# Shaping a minibinder against a bacterial SiaC family protein

A tyrosine sits on one of the target's helices, surrounded by acidic side chains, with a methionine and leucines nearby. This mix of charged and greasy surface is our site, on a bacterial SiaC family regulatory phosphoprotein domain-containing protein. Every structure and outcome here comes from computation, and none from measurement.

Target sequence: MNLFLIESSETTPQIRFDEEAHYLEIIGESYPENTAKFYNPLFDRITQYLATPGGKKLAVDLLLAYFNSSSLKVFMNLFDLLNEAAKKGAAIEVNWYFEAGNDLSQEYGLEFKEDLDALRFSVLQKEG

Our starting binder, 64 residues long: DDIFIDRLFQSRELIKNYTKEEIIELAIEDLERNGFEPGSEDFEKALKILLRAVFKMQGIDLDQ

Co-folded model of the target and the binder:
């Protein structure tokens, strides 16, 4: 199975992980009632992918208008996972997008970037 | 409650009604409610990220 897709809901983002295209996107708002239940299947899938020969590259796009603190933990863990893979030589690029006027999202992106030493992480304004 | 606190942190207008110390207390309470164990490495990292993002959005000097 090479495509992992979750449609957005009122409290959870859309997730598209296309292993053949080496691409992951997470778009929307994130304040799930059960954060682990929502995100654990994605983490299982990413971990398996990174262990394969094709898991040596990945592009990740995030556009999050809002997220709660349980989701902050998820993103910290995701970026640490990807940073460790980058230390081992995987070609991984993360693009953290923010919409114009979403100053807090921009600042979160900059704070995430500051603590990552191997992962290519860009904070970009979404053109709109 | 979580939604209210996130909206507070995103609003320059609303957050002006709080002192730096009150913002820190609110952030700590928010993290504890959202599964961070106080004193853990994850808690300290998350608090740093959250407070630095919120204070930078407000134009508040982080080095005082």
């Amino acid at each position: 199975m090479n495509l992992f897709l979750i449609e957005s809901s009122e409290t959870t983002p859309q997730i598209r992980f296309d292993e053949e295209a080496h691409y992951l996107e997470i778009i929307g708002e994130s304040y799930p009632e059960n954060t682990a239940k929502f995100y654990n299947p994605l983490f299982d899938r990413i971990t398996q992918y990174l262990a394969t020969p094709g898991g040596k590259k990945l592009a990740v796009d995030l556009l999050l208008a809002y997220f709660n603190s349980s989701s902050l933990k998820v993103f910290m863990n995701l970026f640490d996972l990807l940073n460790e893979a980058a230390k081992k030589g995987a070609a991984i690029e993360v693009n953290w997008y923010f919409e114009a006027g979403n100053d807090l999202s921009q600042e979160y992106g900059l704070e995430f970037k500051e603590d990552l030493d191997a992962l290519r992480f860009s904070v970009l304004q979404k053109e709109g | 409650d979580d939604i209210f606190i996130d909206r507070l942190f995103q609003s320059r207008e609303l957050i002006k009604n709080y002192t730096k110390e009150e913002i820190i207390e609110l952030a700590i309470e928010d993290l504890e409610r959202n599964g961070f164990e106080p004193g853990s490495e994850d808690f300290e990292k998350a608090l740093k990220i959250l407070l630095r993002a919120v204070f930078k959005m407000q134009g508040i000097d982080l080095d005082q």

That tyrosine is the target's Y108. The binder lays its fourth helix across it and the target's M76, while its first and third helices reach the stretch from Y66 to S70. Each design makes a few swaps in the running best, which to begin with is this starting binder.

## A46->V and M57->K

With A46->V and M57->K, predicted binding is weaker. Position 46 leaves the target's M76 for L72 and K73, and the binder's I49 loses its hold on Y108. Position 57 trades packing against the target's D103 and L104 for a salt bridge to D103, which may be poor compensation for uncovering a leucine.

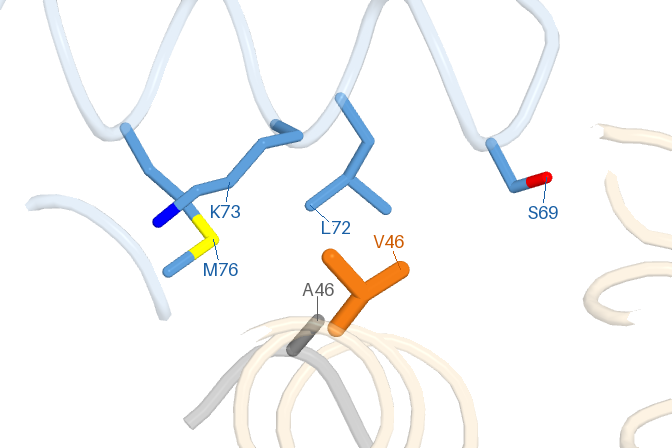
A46->V near the target's S69, L72, K73 and M76, with the old side chain gray, the new one orange and target residues blue. Throughout, dashed lines are the polar contacts of just the one model drawn; only those that persist from model to model count as bonds in the text.

## K45->I and A53->R

K45->I with A53->R ranks far worse. The isoleucine still lies against the target's M76. The arginine hydrogen-bonds to the target's Y108 and F67 backbone, but the pose shifts and the binder's R12 loses its salt bridge to D103. A long side chain may not fit where alanine sat.

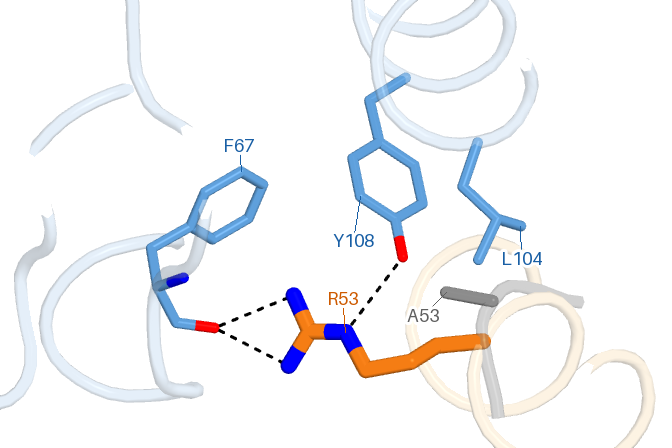
A53->R with the target's F67, L104 and Y108, the old binder laid onto the new pose.

## K48->M, A53->P and V54->Q

Together, K48->M, A53->P and V54->Q are predicted to weaken binding. Q54 gains a hydrogen bond to the target's Y108, but methionine cannot keep the lysine's salt bridge to D115. P53 preserves the alanine's contacts, though proline lacks a backbone NH and may strain the helix.

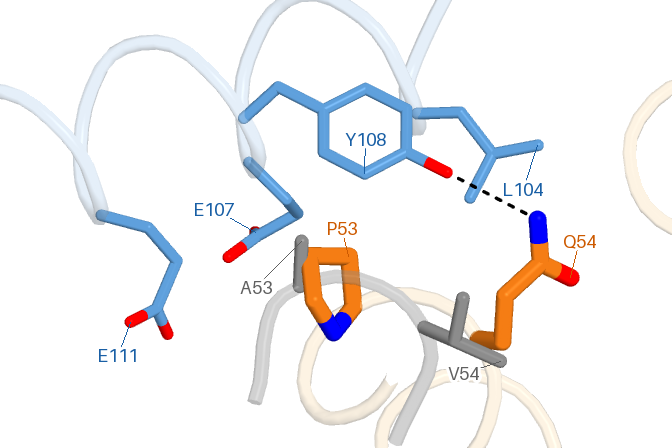
A53->P and V54->Q beside the target's L104, E107, Y108 and E111.

## D6->T, N34->Q and A46->F

Predicted affinity is much lower after D6->T, N34->Q and A46->F. The original residues rest on the target's N68, on S69 and S70, and on M76, respectively. The new design cannot be placed with confidence, so we have no contacts to tell us which swap is responsible.

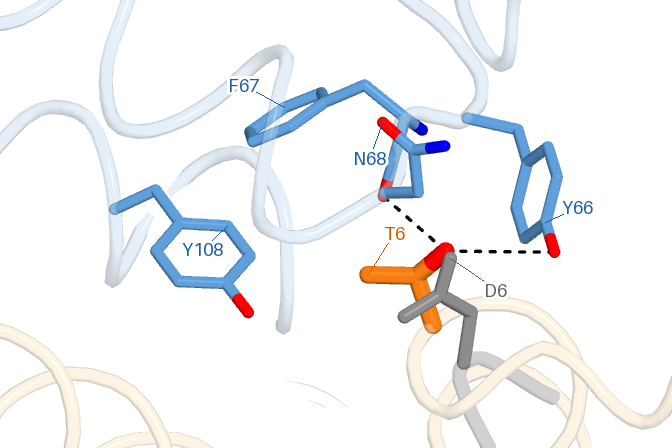
D6->T with the target's Y66, F67, N68 and Y108.

## Q10->I and F36->T

Next come Q10->I and F36->T, and the design is predicted to bind worse. Glutamine spans the target's Y66 and L104, whereas isoleucine reaches only Y66. Threonine adds a hydrogen bond to the target's K73, but offers less surface than the ring it replaces. Lost coverage at either spot could be the cost.

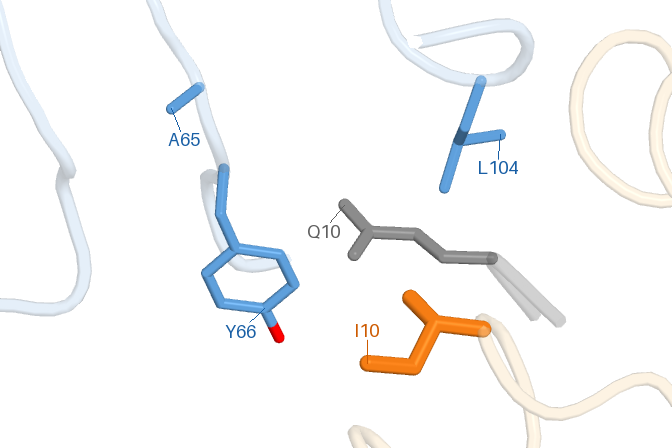
Q10->I next to the target's A65, Y66 and L104.

## F9->L, I49->A and K56->N

Combining F9->L, I49->A and K56->N leaves predicted binding much weaker. L9 settles against the target's L104, but shrinking I49 gives up M76 and F112, and N56 loses the salt bridge to E111. Removing both a hydrophobic anchor and a charge pair plausibly outweighs the gain.

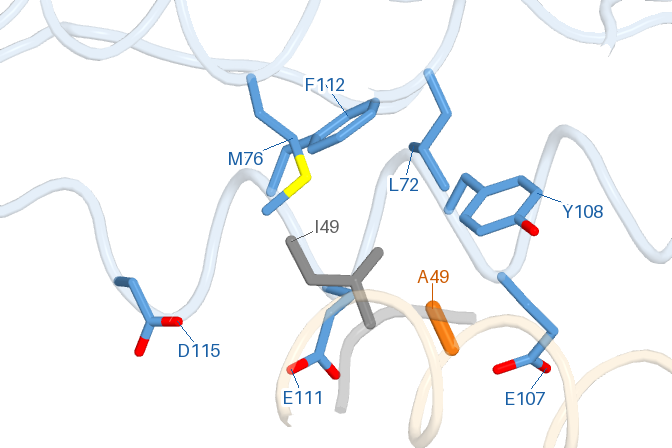
I49->A among the target's L72, M76, E107, Y108, E111, F112 and D115.

## I3->L and L31->Y

The pair I3->L and L31->Y ranks far worse. Position 3 loses its faint touch on the target's Y31. The binder's new tyrosine presses against the target's S69, while N34 stops packing there and I49 comes off Y108. Crowding near the serine may be disturbing the wider fit.

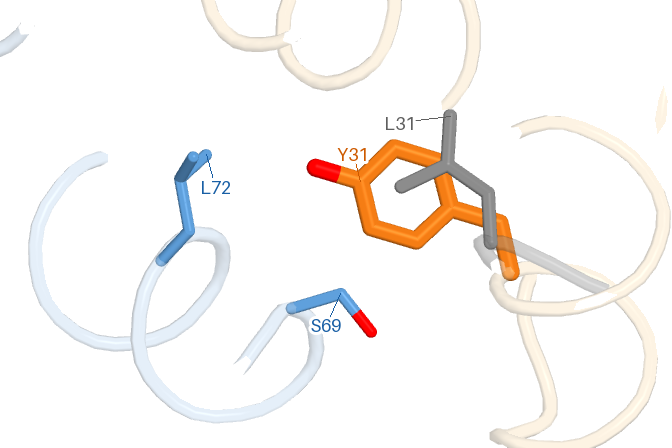
L31->Y near the target's S69 and L72.

## L31->K, R52->D and A53->V

L31->K, R52->D and A53->V are predicted to weaken binding greatly. K31 hydrogen-bonds to the target's S69, and V53 keeps the alanine's partners. The likeliest trouble is at 52, where salt bridges to the target's E111 and E114 give way to acid facing acid, even though the binder's K48 now pairs with both.

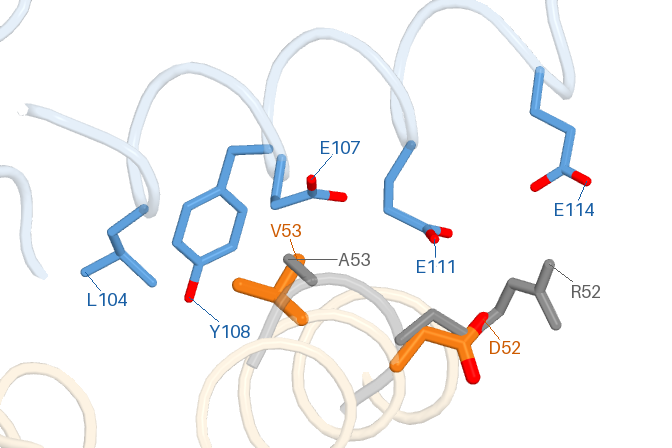
A53->V and R52->D with the target's L104, E107, Y108, E111 and E114.

## R12->H and I49->F

For R12->H with I49->F, predicted affinity is lower. Histidine reduces the salt bridge with the target's D103 to a hydrogen bond. Phenylalanine keeps the target's Y108, E111 and F112 but exchanges M76 for L72, and the binder's A46 also leaves M76. A larger hydrophobic residue need not fill the same space.

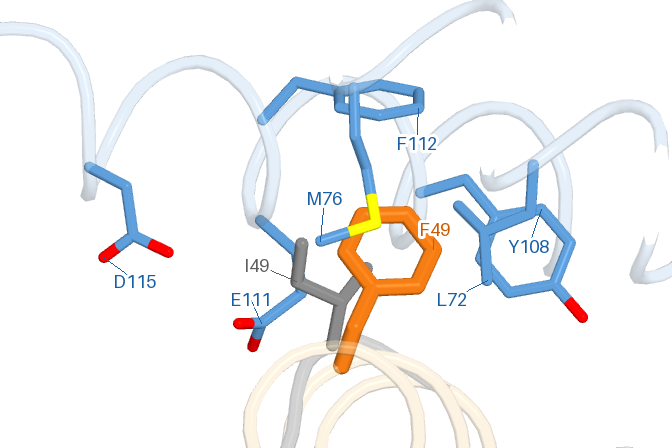
I49->F among the target's L72, M76, Y108, E111, F112 and D115.

## R12->Y and D30->Q

With R12->Y and D30->Q, the design is predicted to bind far worse. Q30 still hydrogen-bonds to the target's S69, but Y12 finds no lasting partner. Losing the salt bridge to the target's D103 is the clearest change, though the glutamine may contribute.

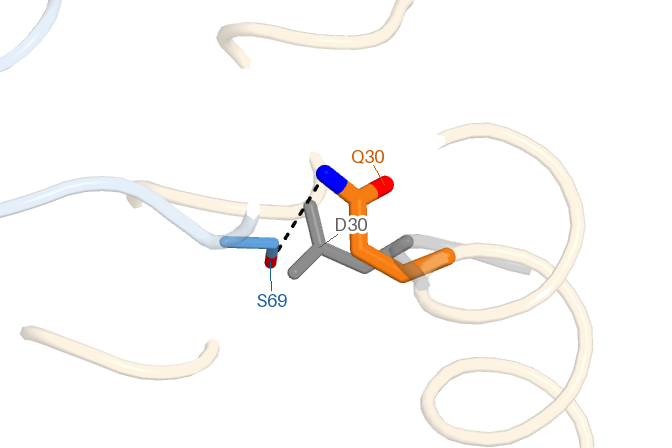
D30->Q beside the target's S69.

## I3->L, L50->Y and K56->E

Predicted binding is much weaker with I3->L, L50->Y and K56->E. L3 again has no steady partner, while Y50 rests on the target's Y108. E56 brings a negative charge toward the target's E107 and E111 and hardly meets them; both it and the binder's R52 lose their salt bridges to E111. Repulsion is a reasonable suspect.

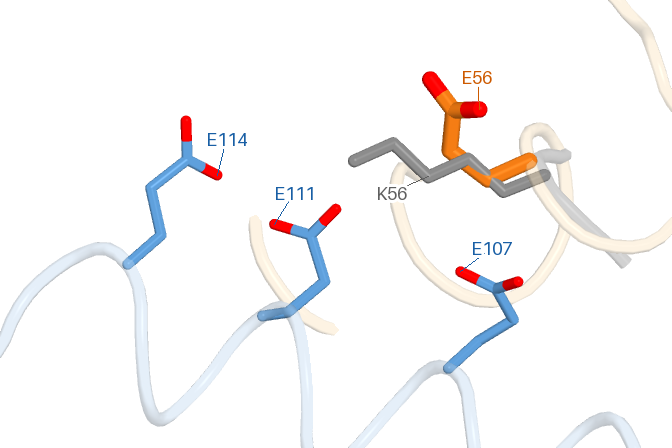
K56->E with the target's E107, E111 and E114.

## K45->R and L50->K

K45->R and L50->K are predicted to strengthen binding. Arginine keeps the packing on the target's M76, and its broad charged tip adds salt bridges to D80 and D115. Where leucine only grazed the surface, K50 hydrogen-bonds to the target's S69 and Y108. Either may help, and both carry forward in the new running best.

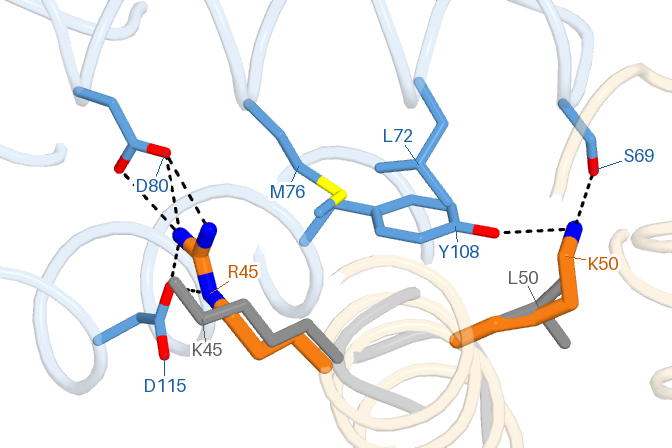
K45->R and L50->K with the target's S69, L72, M76, D80, Y108 and D115.

## D30->E and A53->V

D30->E plus A53->V ranks far worse than the new running best. E30 retains the hydrogen bond to the target's S69. Valine touches more of the target, adding L104 and E111, yet the binder's K50 loses its bond to Y108. Extra bulk at 53 may be nudging the helices apart.

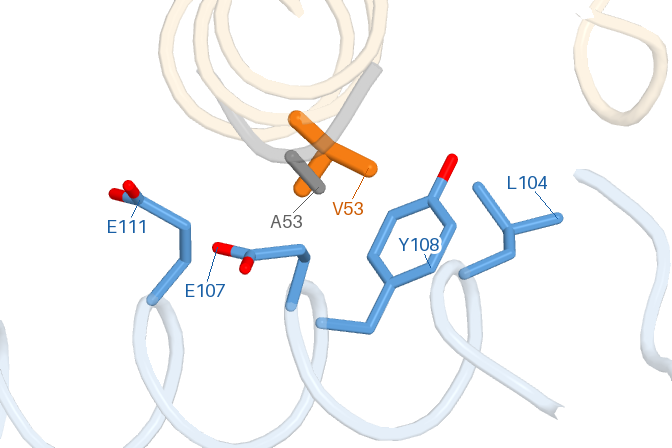
A53->V against the target's L104, E107, Y108 and E111.

## R12->V and D30->R

After R12->V and D30->R, predicted affinity is much lower. Valine cannot pair with the target's D103, and R30 merely brushes S69, where aspartate made a hydrogen bond. The bond from the binder's K50 to Y108 also goes. Polar anchors vanish at both swapped positions, so we cannot blame one alone.

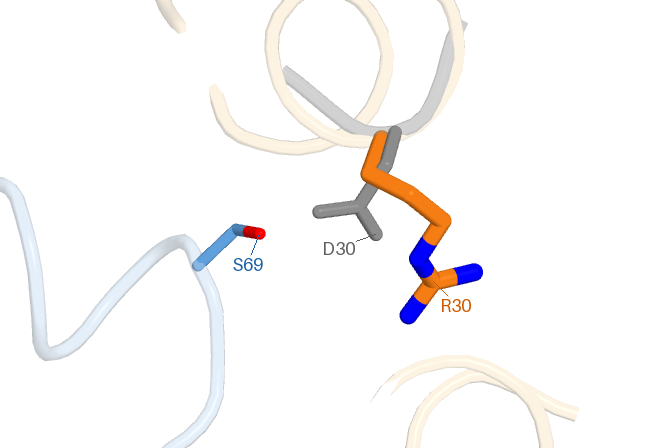
D30->R near the target's S69.

## F9->K and R45->M

The design carrying F9->K and R45->M is predicted to bind far worse. K9 reaches the target's A65 backbone and Y66, but the binder's D6 and Q10 come off Y66, and K50 loses its bond to Y108. M45 keeps M76 while giving up the salt bridges to D80 and D115, suggesting that packing alone is too little here.

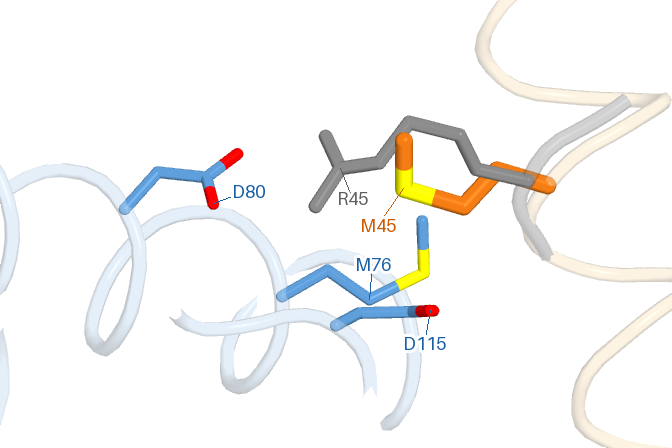
R45->M with the target's M76, D80 and D115.

## A53->H, V54->M and K56->H

A53->H, V54->M and K56->H together rank far worse. H53 lies on the target's L104 instead of E107 and Y108, M54 has no steady contact, and H56 loses the salt bridge to E111. The binder's I49 also leaves M76, and K50 its bond to Y108, as though the helix no longer sits closely.

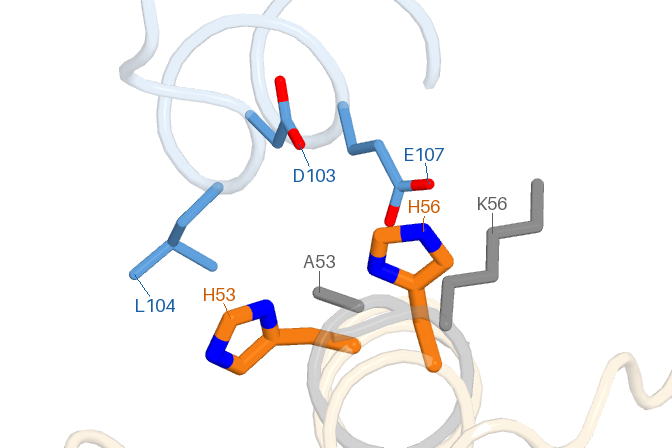
A53->H and K56->H with the target's D103, L104 and E107, the old binder laid onto the new pose.

## I3->E, Y18->F and D42->E

With I3->E, Y18->F and D42->E, predicted binding is stronger. E3 keeps its packing on the target's Y31 and adds hydrogen bonds to Y66 and N68, which isoleucine's side chain cannot make. E42, one carbon longer than aspartate, reaches the target's K73 for a salt bridge. Position 18 stays off the interface, so the glutamates are the likelier contributors. All three swaps enter the running best.

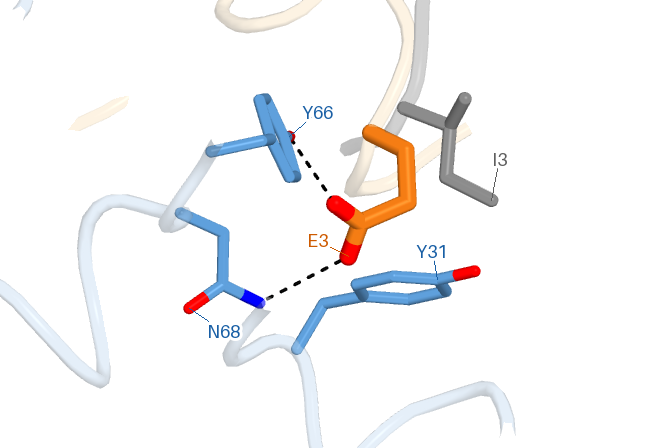
I3->E beside the target's Y31, Y66 and N68.

## D2->P, Q10->S and K56->R

D2->P, Q10->S and K56->R are predicted to weaken binding. Position 2 has no steady contact either way, and R56 keeps the lysine's partners. The short serine scarcely reaches the target's Y66 and L104, and the binder's E3 loses its hydrogen bonds and its packing on Y31. The first helix seems to loosen.

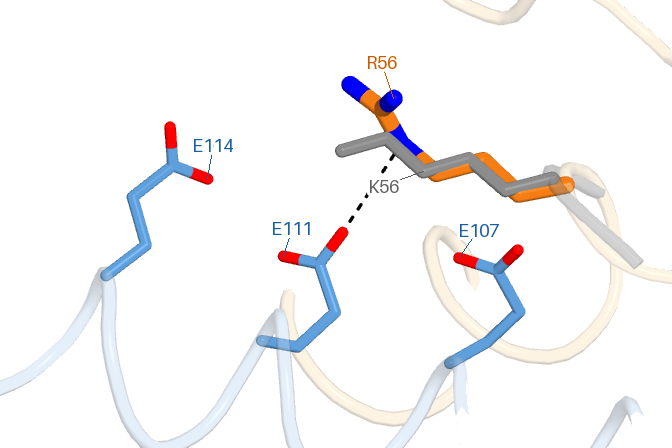
K56->R with the target's E107, E111 and E114.

## Q10->S, I24->T and K56->R

Q10->S, I24->T and K56->R give lower predicted affinity. Position 24 stays off the interface, and R56 adds a salt bridge to the target's E114. But S10 again falls short of Y66 and L104, the binder's E3 loses its hydrogen bonds, and K50 its bond to Y108. The serine is a suspect, though it is never tested apart from R56.

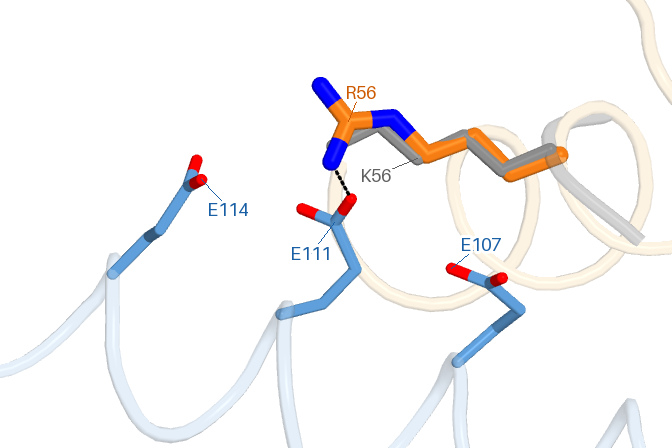
K56->R near the target's E107, E111 and E114.

## What this target wants from a binder

The best design overall carries I3->E, Y18->F, D42->E, K45->R and L50->K. It ranks far better than the start, and its interface is modelled with confidence.

Final sequence: DDEFIDRLFQSRELIKNFTKEEIIELAIEDLERNGFEPGSEEFERALKIKLRAVFKMQGIDLDQ

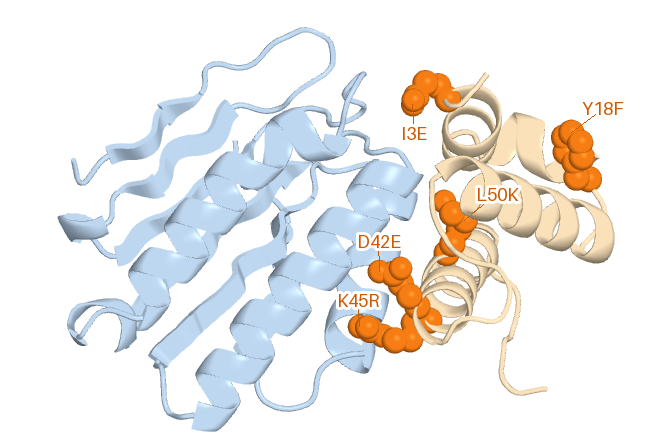
The whole final complex, target pale blue and binder pale orange, with side chains that differ from the start as orange spheres.

Because the swaps always come in groups, the lessons for single positions are inferences. The predictions favor a snug core on the binder's fourth helix: I49 against the target's M76, Y108 and F112, small alanines at 46 and 53, and M57 over L104. Every design that enlarges either alanine, or resizes I49, ranks worse.

Around that core, they favor long side chains of complementary charge. The binder's R45 pairs with the target's D80 and D115, R52 with E111 and E114, K56 with E111, and R12 with D103. The target's K73 is met by an acid, E42.

Toward the target's Y66 to S70 stretch, they favor polar residues with suitable reach: the binder's E3 bonding to Y66 and N68, D6 and D30 to S69, K50 linking S69 to Y108, and Q10 spanning Y66 and L104.

They disfavor acids at binder positions 52 and 56, loss of positive charge at 12 or 45, longer side chains at 30 or 31, and a shorter one at 10. Above all, they suggest that a new contact is worth little if it unseats those already there.